# Mutating a minibinder against bis(5'-nucleosyl)-tetraphosphatase

The target is bis(5'-nucleosyl)-tetraphosphatase (asymmetrical) from Gammaproteobacteria.

Target sequence: MVLSAGVVVIRREGESCRFLLLRVFNYWDFPKGEVEPGEDPLVAARREVREETGIAELEFPWGEIFVETEPYGSSRRRKVARYYLAETAVREVELPVNPELGRPEHDEYRWASYEEARRLLGERVGKVLRWAAERSGCR

Starting binder: DEEKEKEYKELIDRLKEYLKKRGSLSPKEKKEIKLILKHMNDNFPEFIAENPESQKIVKKARELV

Modelled complex:
């Protein structure tokens, strides 16, 4: 079982919220990556957000709460994804070039509204979005 | 759904093209294969599990990287 750790990163816009999404091919997700051997999952989640988006300034006003997906992936490589919930005032996102690809690994980023995120995310990650909205009060 | 299946087939076709090139793959092409394999495992696990031809293609692609 492989554990990935990521963060639902929220940015306040007045009364509404924006959710940070990244796209690879035709699929959207929150920033996340695999937890390394011996690495604390929250440390991994922060690292992956920084590496994938350039954002290091995350606040956890709801505590270090998280949700985990049901196991997914092939029988050969089953995964669970843990998503923490954080807030940032940082707006600027930087998608780093992967030197082996000569381009960013992620094709696009978006600060999505709740309604937009609901339409872009698949079922597995859509459950994470709903959890995050319920816990944060963001719509 | 039909859009998900279409994307899956396109990714499988891309892997097949790489399999034809085996011994002439660049490091960039090998990294692209790794990215495709990860994406398929994360987002298409049921389709892989239900399709023996796709399982074979994926297995061969893993051996190239």

Nothing here was measured experimentally: all structures and effects on binding are computational predictions.

## Mutant 1: R14->V/F44->Y

R14->V/F44->Y underperforms the starting binder in silico. The mutations remove a charge from the binder's first helix and add a hydroxyl to its second. Neither sequence docks convincingly, so contacts cannot explain the difference, and the starting binder remains the working design.

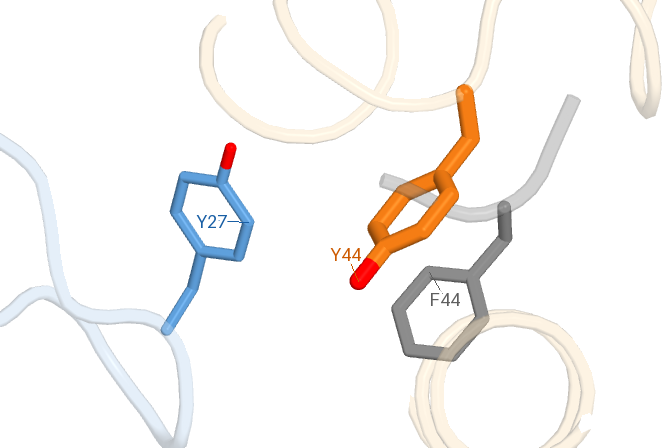
F44->Y near target Y27, with the old side chain gray, the new one orange and target residues blue. Here and below, any dashes link polar atoms that lie close in one sampled model; a bond that most other predictions lack is treated as absent in the text.

## Mutant 2: K28->Q/H39->M

With K28->Q/H39->M, the modelled interaction gets stronger and a credible pose appears. In the second helix, M39 lies against target V24 and Y27, a reasonable setting for a nonpolar side chain, while Q28 only grazes target V97 and E105. Their contributions cannot be separated, and both enter the working design.

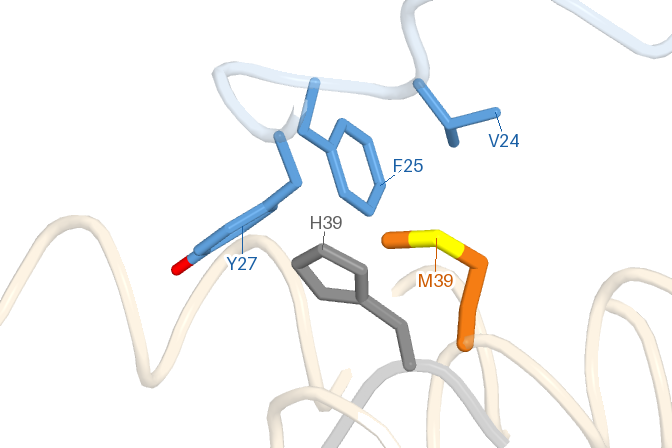
H39->M beside target V24, F25 and Y27.

## Mutant 3: F44->Y/Q55->I/R62->V

F44->Y/Q55->I/R62->V underperforms badly in silico and is dropped. In the working design, F44 rests on target Y27, while in the third helix Q55 hydrogen-bonds to target R76 and R62 sits against the like-charged target R77. Isoleucine cannot make that hydrogen bond, which may matter, but the mutant has no reliable pose to inspect.

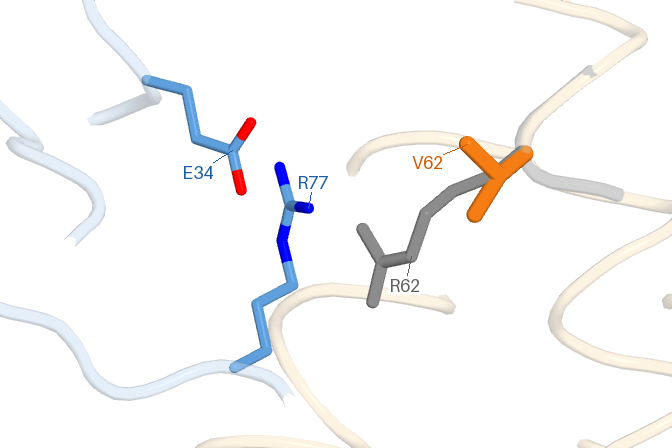
R62->V near target E34 and R77, with the mutant overlaid on the earlier pose.

## Mutant 4: E7->N/E32->F

E7->N/E32->F outperforms the working design in silico and replaces it. N7 stays against target F25 but loses the glutamate's hydrogen bond to target Y27. F32 trades a hydrogen bond to target N98 for packing along target P96, V97, N98 and E105. Binder E10, R14 and K31 gain salt bridges to target R103, E105 and E51, respectively. Burying the new ring may help, though neither mutation is tested alone.

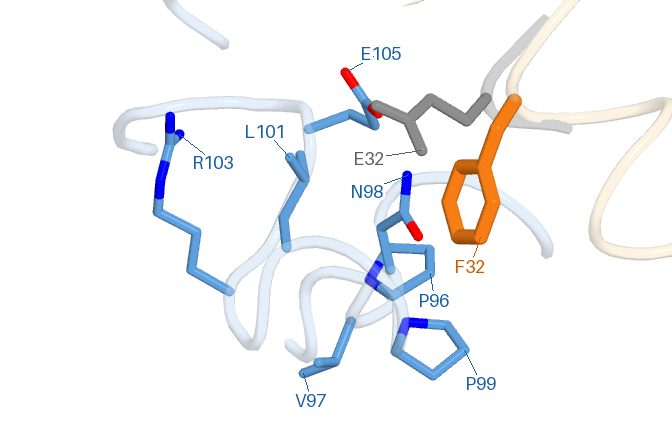
E32->F among target P96, V97, N98, L101 and E105.

## Mutant 5: K31->N/L35->A/N43->H

The modelled interaction gets much weaker with K31->N/L35->A/N43->H, and the pose becomes uncertain. K31 had paired with target E51, L35 had leaned on target E105 and H106, and N43 on target Y27. Losing the leucine's bulk is one possible cause among the three changes. None is kept.

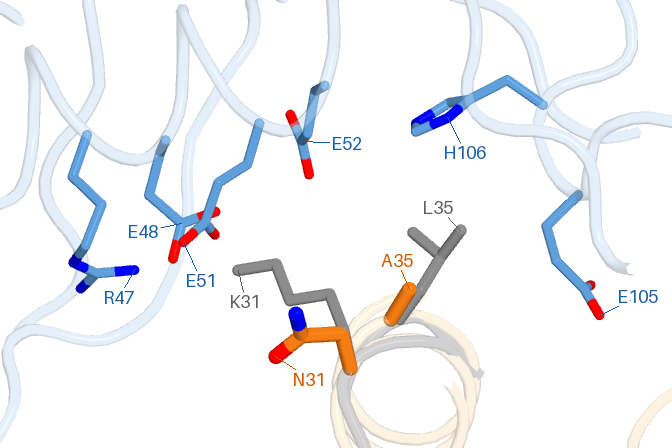
L35->A and K31->N near target E51, E105 and H106, with the mutant overlaid on the earlier pose.

## Mutant 6: E10->S/L11->M/Q28->H

E10->S/L11->M/Q28->H underperforms by a wide margin in silico, leaving no trustworthy pose. The mutations disturb the packing of E10 and L11 on target F25, the salt bridge from E10 to target R103, and the hydrogen bond from Q28 to the backbone of target V97. Any of these could matter, and the working design stands.

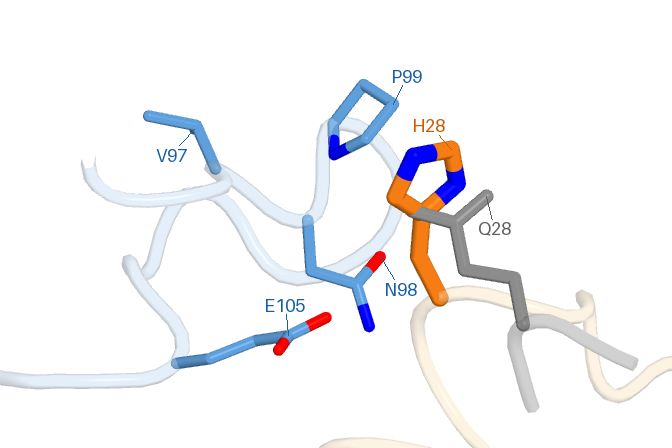
Q28->H beside target V97, N98, P99 and E105.

## Mutant 7: K31->A

K31->A makes the modelled interaction stronger and is carried forward. The salt bridge to target E51 disappears and the binder shifts, bringing A31 against target E100 and L101. Binder Q28 also reaches L101, N7 hydrogen-bonds to target N26, and R14 meets target F25 as N7 and E10 leave it. The small methyl group probably permits a fit worth more than the lost charge pairing.

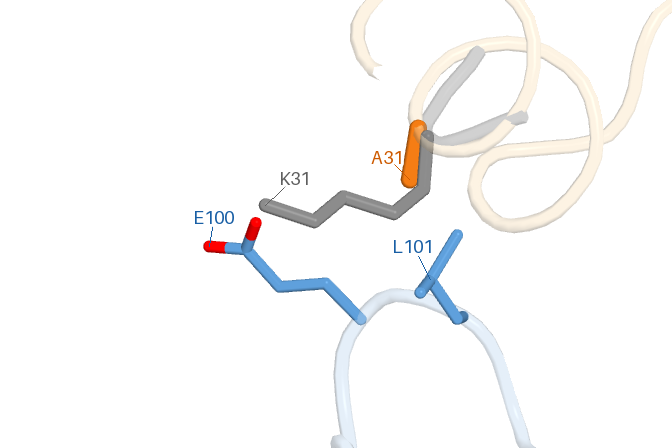
K31->A beside target E100 and L101, with the old binder overlaid on the new pose.

## Mutant 8: N41->Q

After N41->Q, the modelled interaction is much weaker, so the asparagine stays. N41, in the second helix, hydrogen-bonds to target S74 and to the backbone of both S74 and R77. Glutamine keeps the R77 backbone bond and lies against target R77 and K79, but loses S74, as does binder P45. The same amide, one carbon farther out, apparently no longer fits this loop.

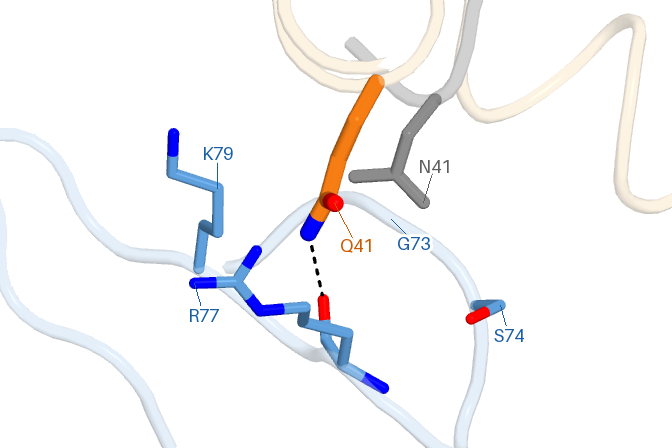
N41->Q beside target G73, S74, R77 and K79.

## Mutant 9: M39->H

M39->H leaves the modelled interaction essentially unchanged. Histidine keeps the contacts with target F25 and Y27 but not V24, while binder L35 gains target F25 and binder K38 pairs with target E105. The working design retains methionine. Since this reversal costs nothing evident, methionine is not essential in the present pose.

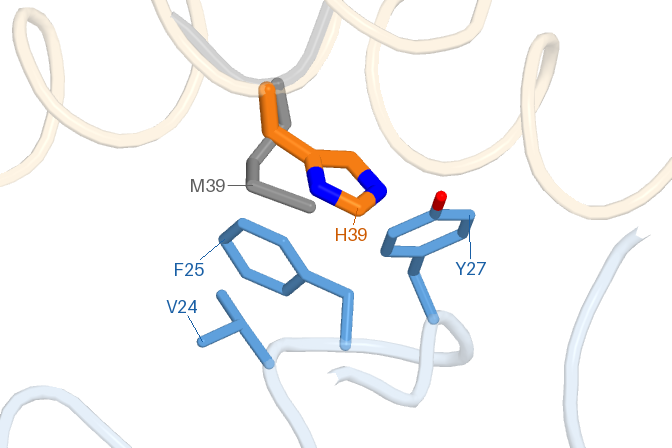
M39->H beside target V24, F25 and Y27.

## Mutant 10: L35->Y/K38->P/N41->D

L35->Y/K38->P/N41->D sharply underperforms in silico and is discarded. The pose moves, and Y35 leaves target V24 for L101 and a hydrogen bond to N98. D41 exchanges the loop hydrogen bonds for a salt bridge to target R77, uncomfortably near the acidic target E34. P38 has little contact, like the lysine before it, but proline can distort a helix. All three are plausible liabilities.

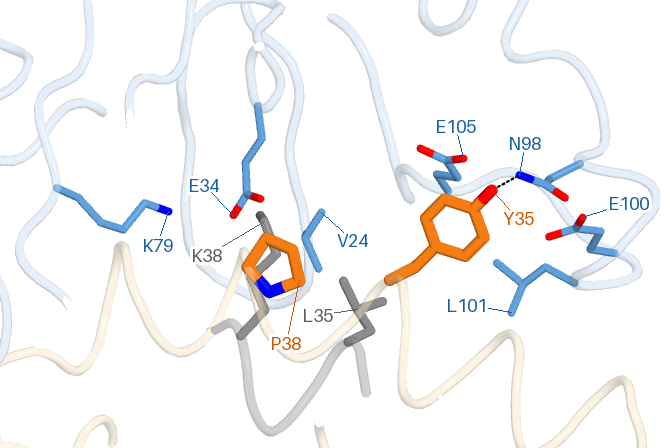
L35->Y and K38->P near target V24, E34, K79, N98, L101 and E105.

## Mutant 11: M39->H/N43->Y/R62->E

The modelled interaction strengthens with M39->H/N43->Y/R62->E, which becomes the working design. H39 again contacts target F25 and Y27, and Y43 offers Y27 an aromatic ring in place of a small amide. At position 62, a positive charge beside target R76 gives way to a salt bridge. Because M39->H alone was neutral, the gain probably comes from one or both of the other mutations.

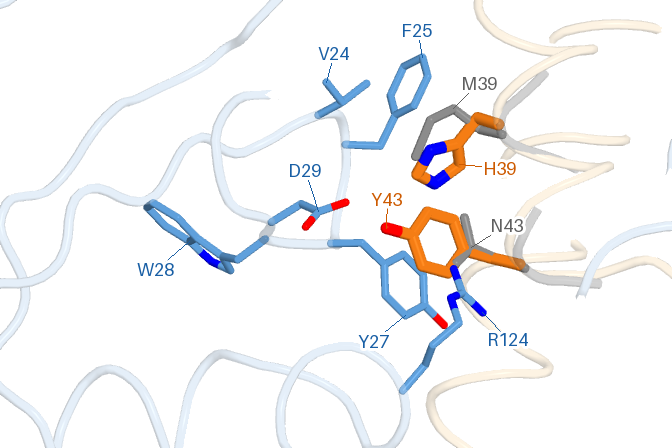
M39->H and N43->Y near target V24, F25, Y27 and R124.

## Mutant 12: N41->M/Y43->V

N41->M/Y43->V greatly weakens the modelled interaction and is not adopted. Methionine makes none of the hydrogen bonds to target S74 and R77 and merely brushes Y72, while V43 presents less surface to target Y27. A new salt bridge between binder E46 and target R124 does not compensate. The result fits the sensitivity of position 41, although valine may share the blame.

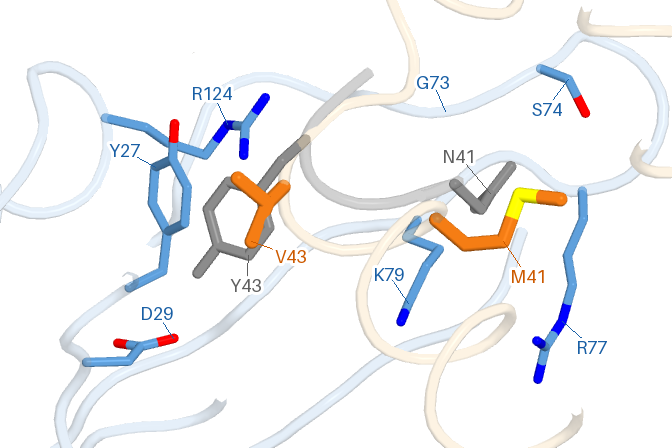
N41->M and Y43->V near target Y27, S74, R77 and K79.

## Mutant 13: K4->S

K4->S performs about as well as the working design in silico. Near the start of the first helix, lysine hardly reaches target Y27, whereas serine hydrogen-bonds to it. A peripheral bond may gain little over bonding to water, and K4 is retained.

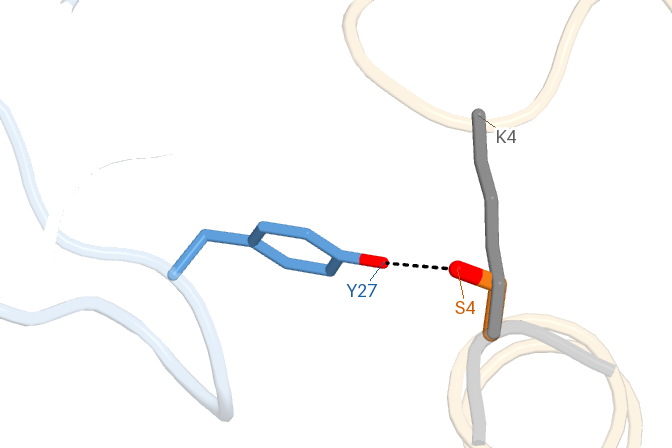
K4->S beside target Y27.

## Mutant 14: H39->Y/E62->L

With H39->Y/E62->L, the modelled interaction gets weaker. Y39 adds target V24 to the contacts with F25 and Y27, but L62 forfeits the salt bridge to target R76 and finds no lasting partner. The lost charge pairing could explain the decline, as could the larger ring. Both mutations are left behind.

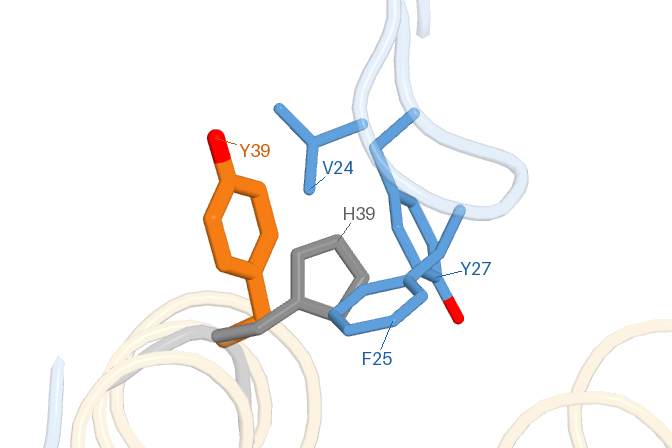
H39->Y beside target V24, F25 and Y27.

## Mutant 15: L35->F/N41->E/P45->A

L35->F/N41->E/P45->A underperforms in silico, so the working design is unchanged. F35 adds target V24 and L101 to the leucine's F25 and E105, but binder A31 loses L101 and I36 loses F25. E41 still hydrogen-bonds to target S74, though no longer to the R77 backbone, and A45 covers target G73 and S74 as proline did. The retained S74 bonding may be why this decline is milder than with other replacements of N41.

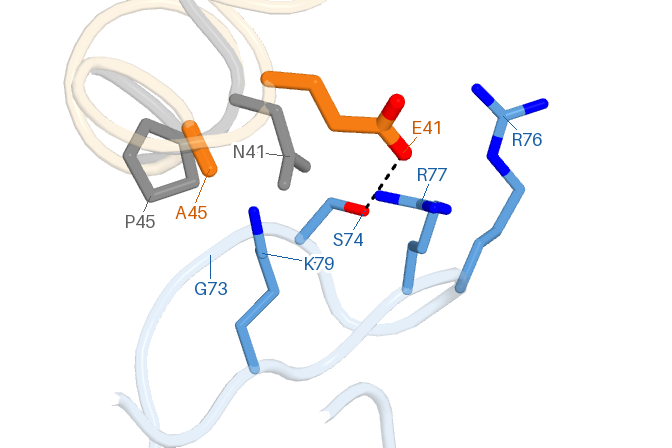
N41->E and P45->A beside target G73, S74, R76 and R77.

## Mutant 16: Q28->W/I36->Y

Q28->W/I36->Y leaves the modelled interaction far weaker and is set aside. W28 keeps the packing on target L101 and adds a hydrogen bond to its backbone, and Y36 touches target F25 as isoleucine did. Binder F32, however, moves from F25 to target R103. The bulky rings may crowd its site, but the contacts do not clearly explain so large a drop.

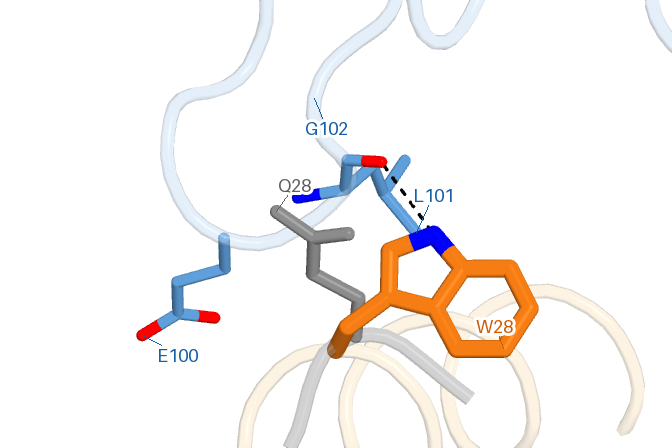
Q28->W beside target E100, L101 and G102.

## Mutant 17: F44->H

In silico, F44->H outperforms the working design and is adopted. Histidine preserves the ring packing on target Y27 and adds a hydrogen bond to it. Binder N7 and L11 also settle against Y27, and E10 bonds to target N26. A compact polar ring seems to suit this spot. Tyrosine here appeared only in underperforming combinations, so polarity alone may not suffice.

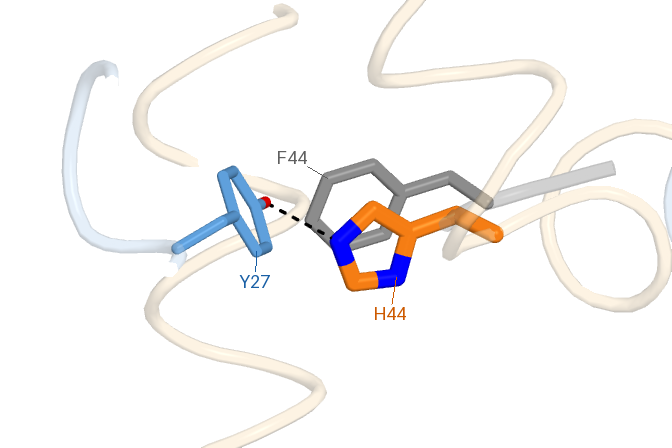
F44->H beside target Y27.

## Mutant 18: R14->Q

The modelled interaction holds about steady with R14->Q. Arginine lies against target F25, which glutamine scarcely reaches, suggesting that this contact contributes little. The working design keeps R14.

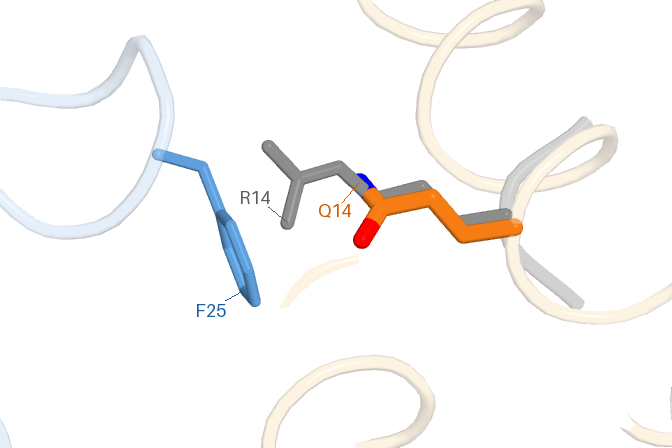
R14->Q beside target F25.

## Mutant 19: N7->M

N7->M weakens the modelled interaction, and N7 is kept. Methionine adds target F25 to the packing on N26 and Y27 but cannot reproduce the hydrogen bond to N26. Binder E10 loses its own bond to N26, while L11 and R14 slip off target Y27 and F25, respectively. The short amide probably helps seat the first helix.

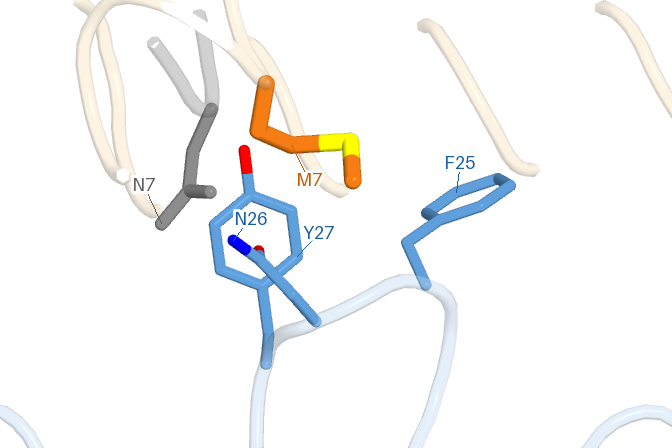
N7->M beside target F25, N26 and Y27.

## The final design

Mutant 17 is the best overall, far outperforming the starting binder in silico with a confidently predicted interface. It carries E7->N/K28->Q/K31->A/E32->F/N43->Y/F44->H/R62->E, with position 39 back at its original histidine.

Final binder: DEEKEKNYKELIDRLKEYLKKRGSLSPQEKAFIKLILKHMNDYHPEFIAENPESQKIVKKAEELV

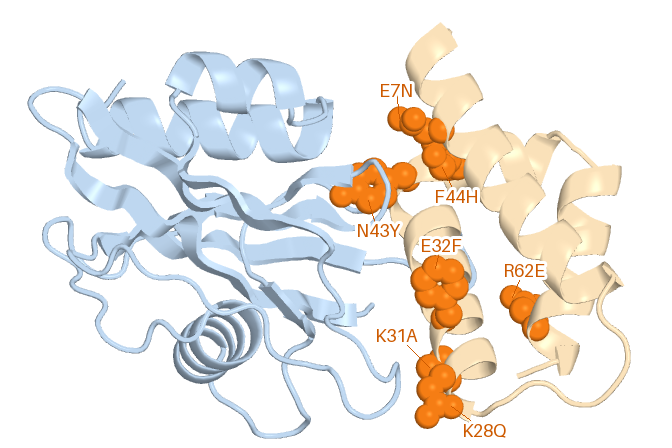
The final complex, with the target pale blue, the binder pale orange and side chains that differ from the start as orange spheres.

## What this target wants from a binder

The predictions favor covering target F25 and Y27 with nonpolar and ring side chains. Binder L11, F32, L35, I36 and H39 surround F25, while L11, H39, Y43 and H44 meet Y27. Histidine outperforms phenylalanine at 44, and methionine serves as well as histidine at 39. Against target L101, they favor a small residue at 31, flanked by Q28 and F32.

They also favor short, well-placed amides: N41 for the target loop at S74 and R77, and N7 for target N26. Glutamate at 62 may help near target R76, but it was never tested alone and that salt bridge is not among the final contacts. Positions 4 and 14 tolerate the polar replacements tried.

The clearest things to avoid are a longer side chain at 41, methionine at 7 and lysine at 31. Large rings at 28, 35 and 36 and proline at 38 are suspect, though seen only in combinations. Throughout, the predictions favor preserving the fit of neighboring residues over simply adding contacts.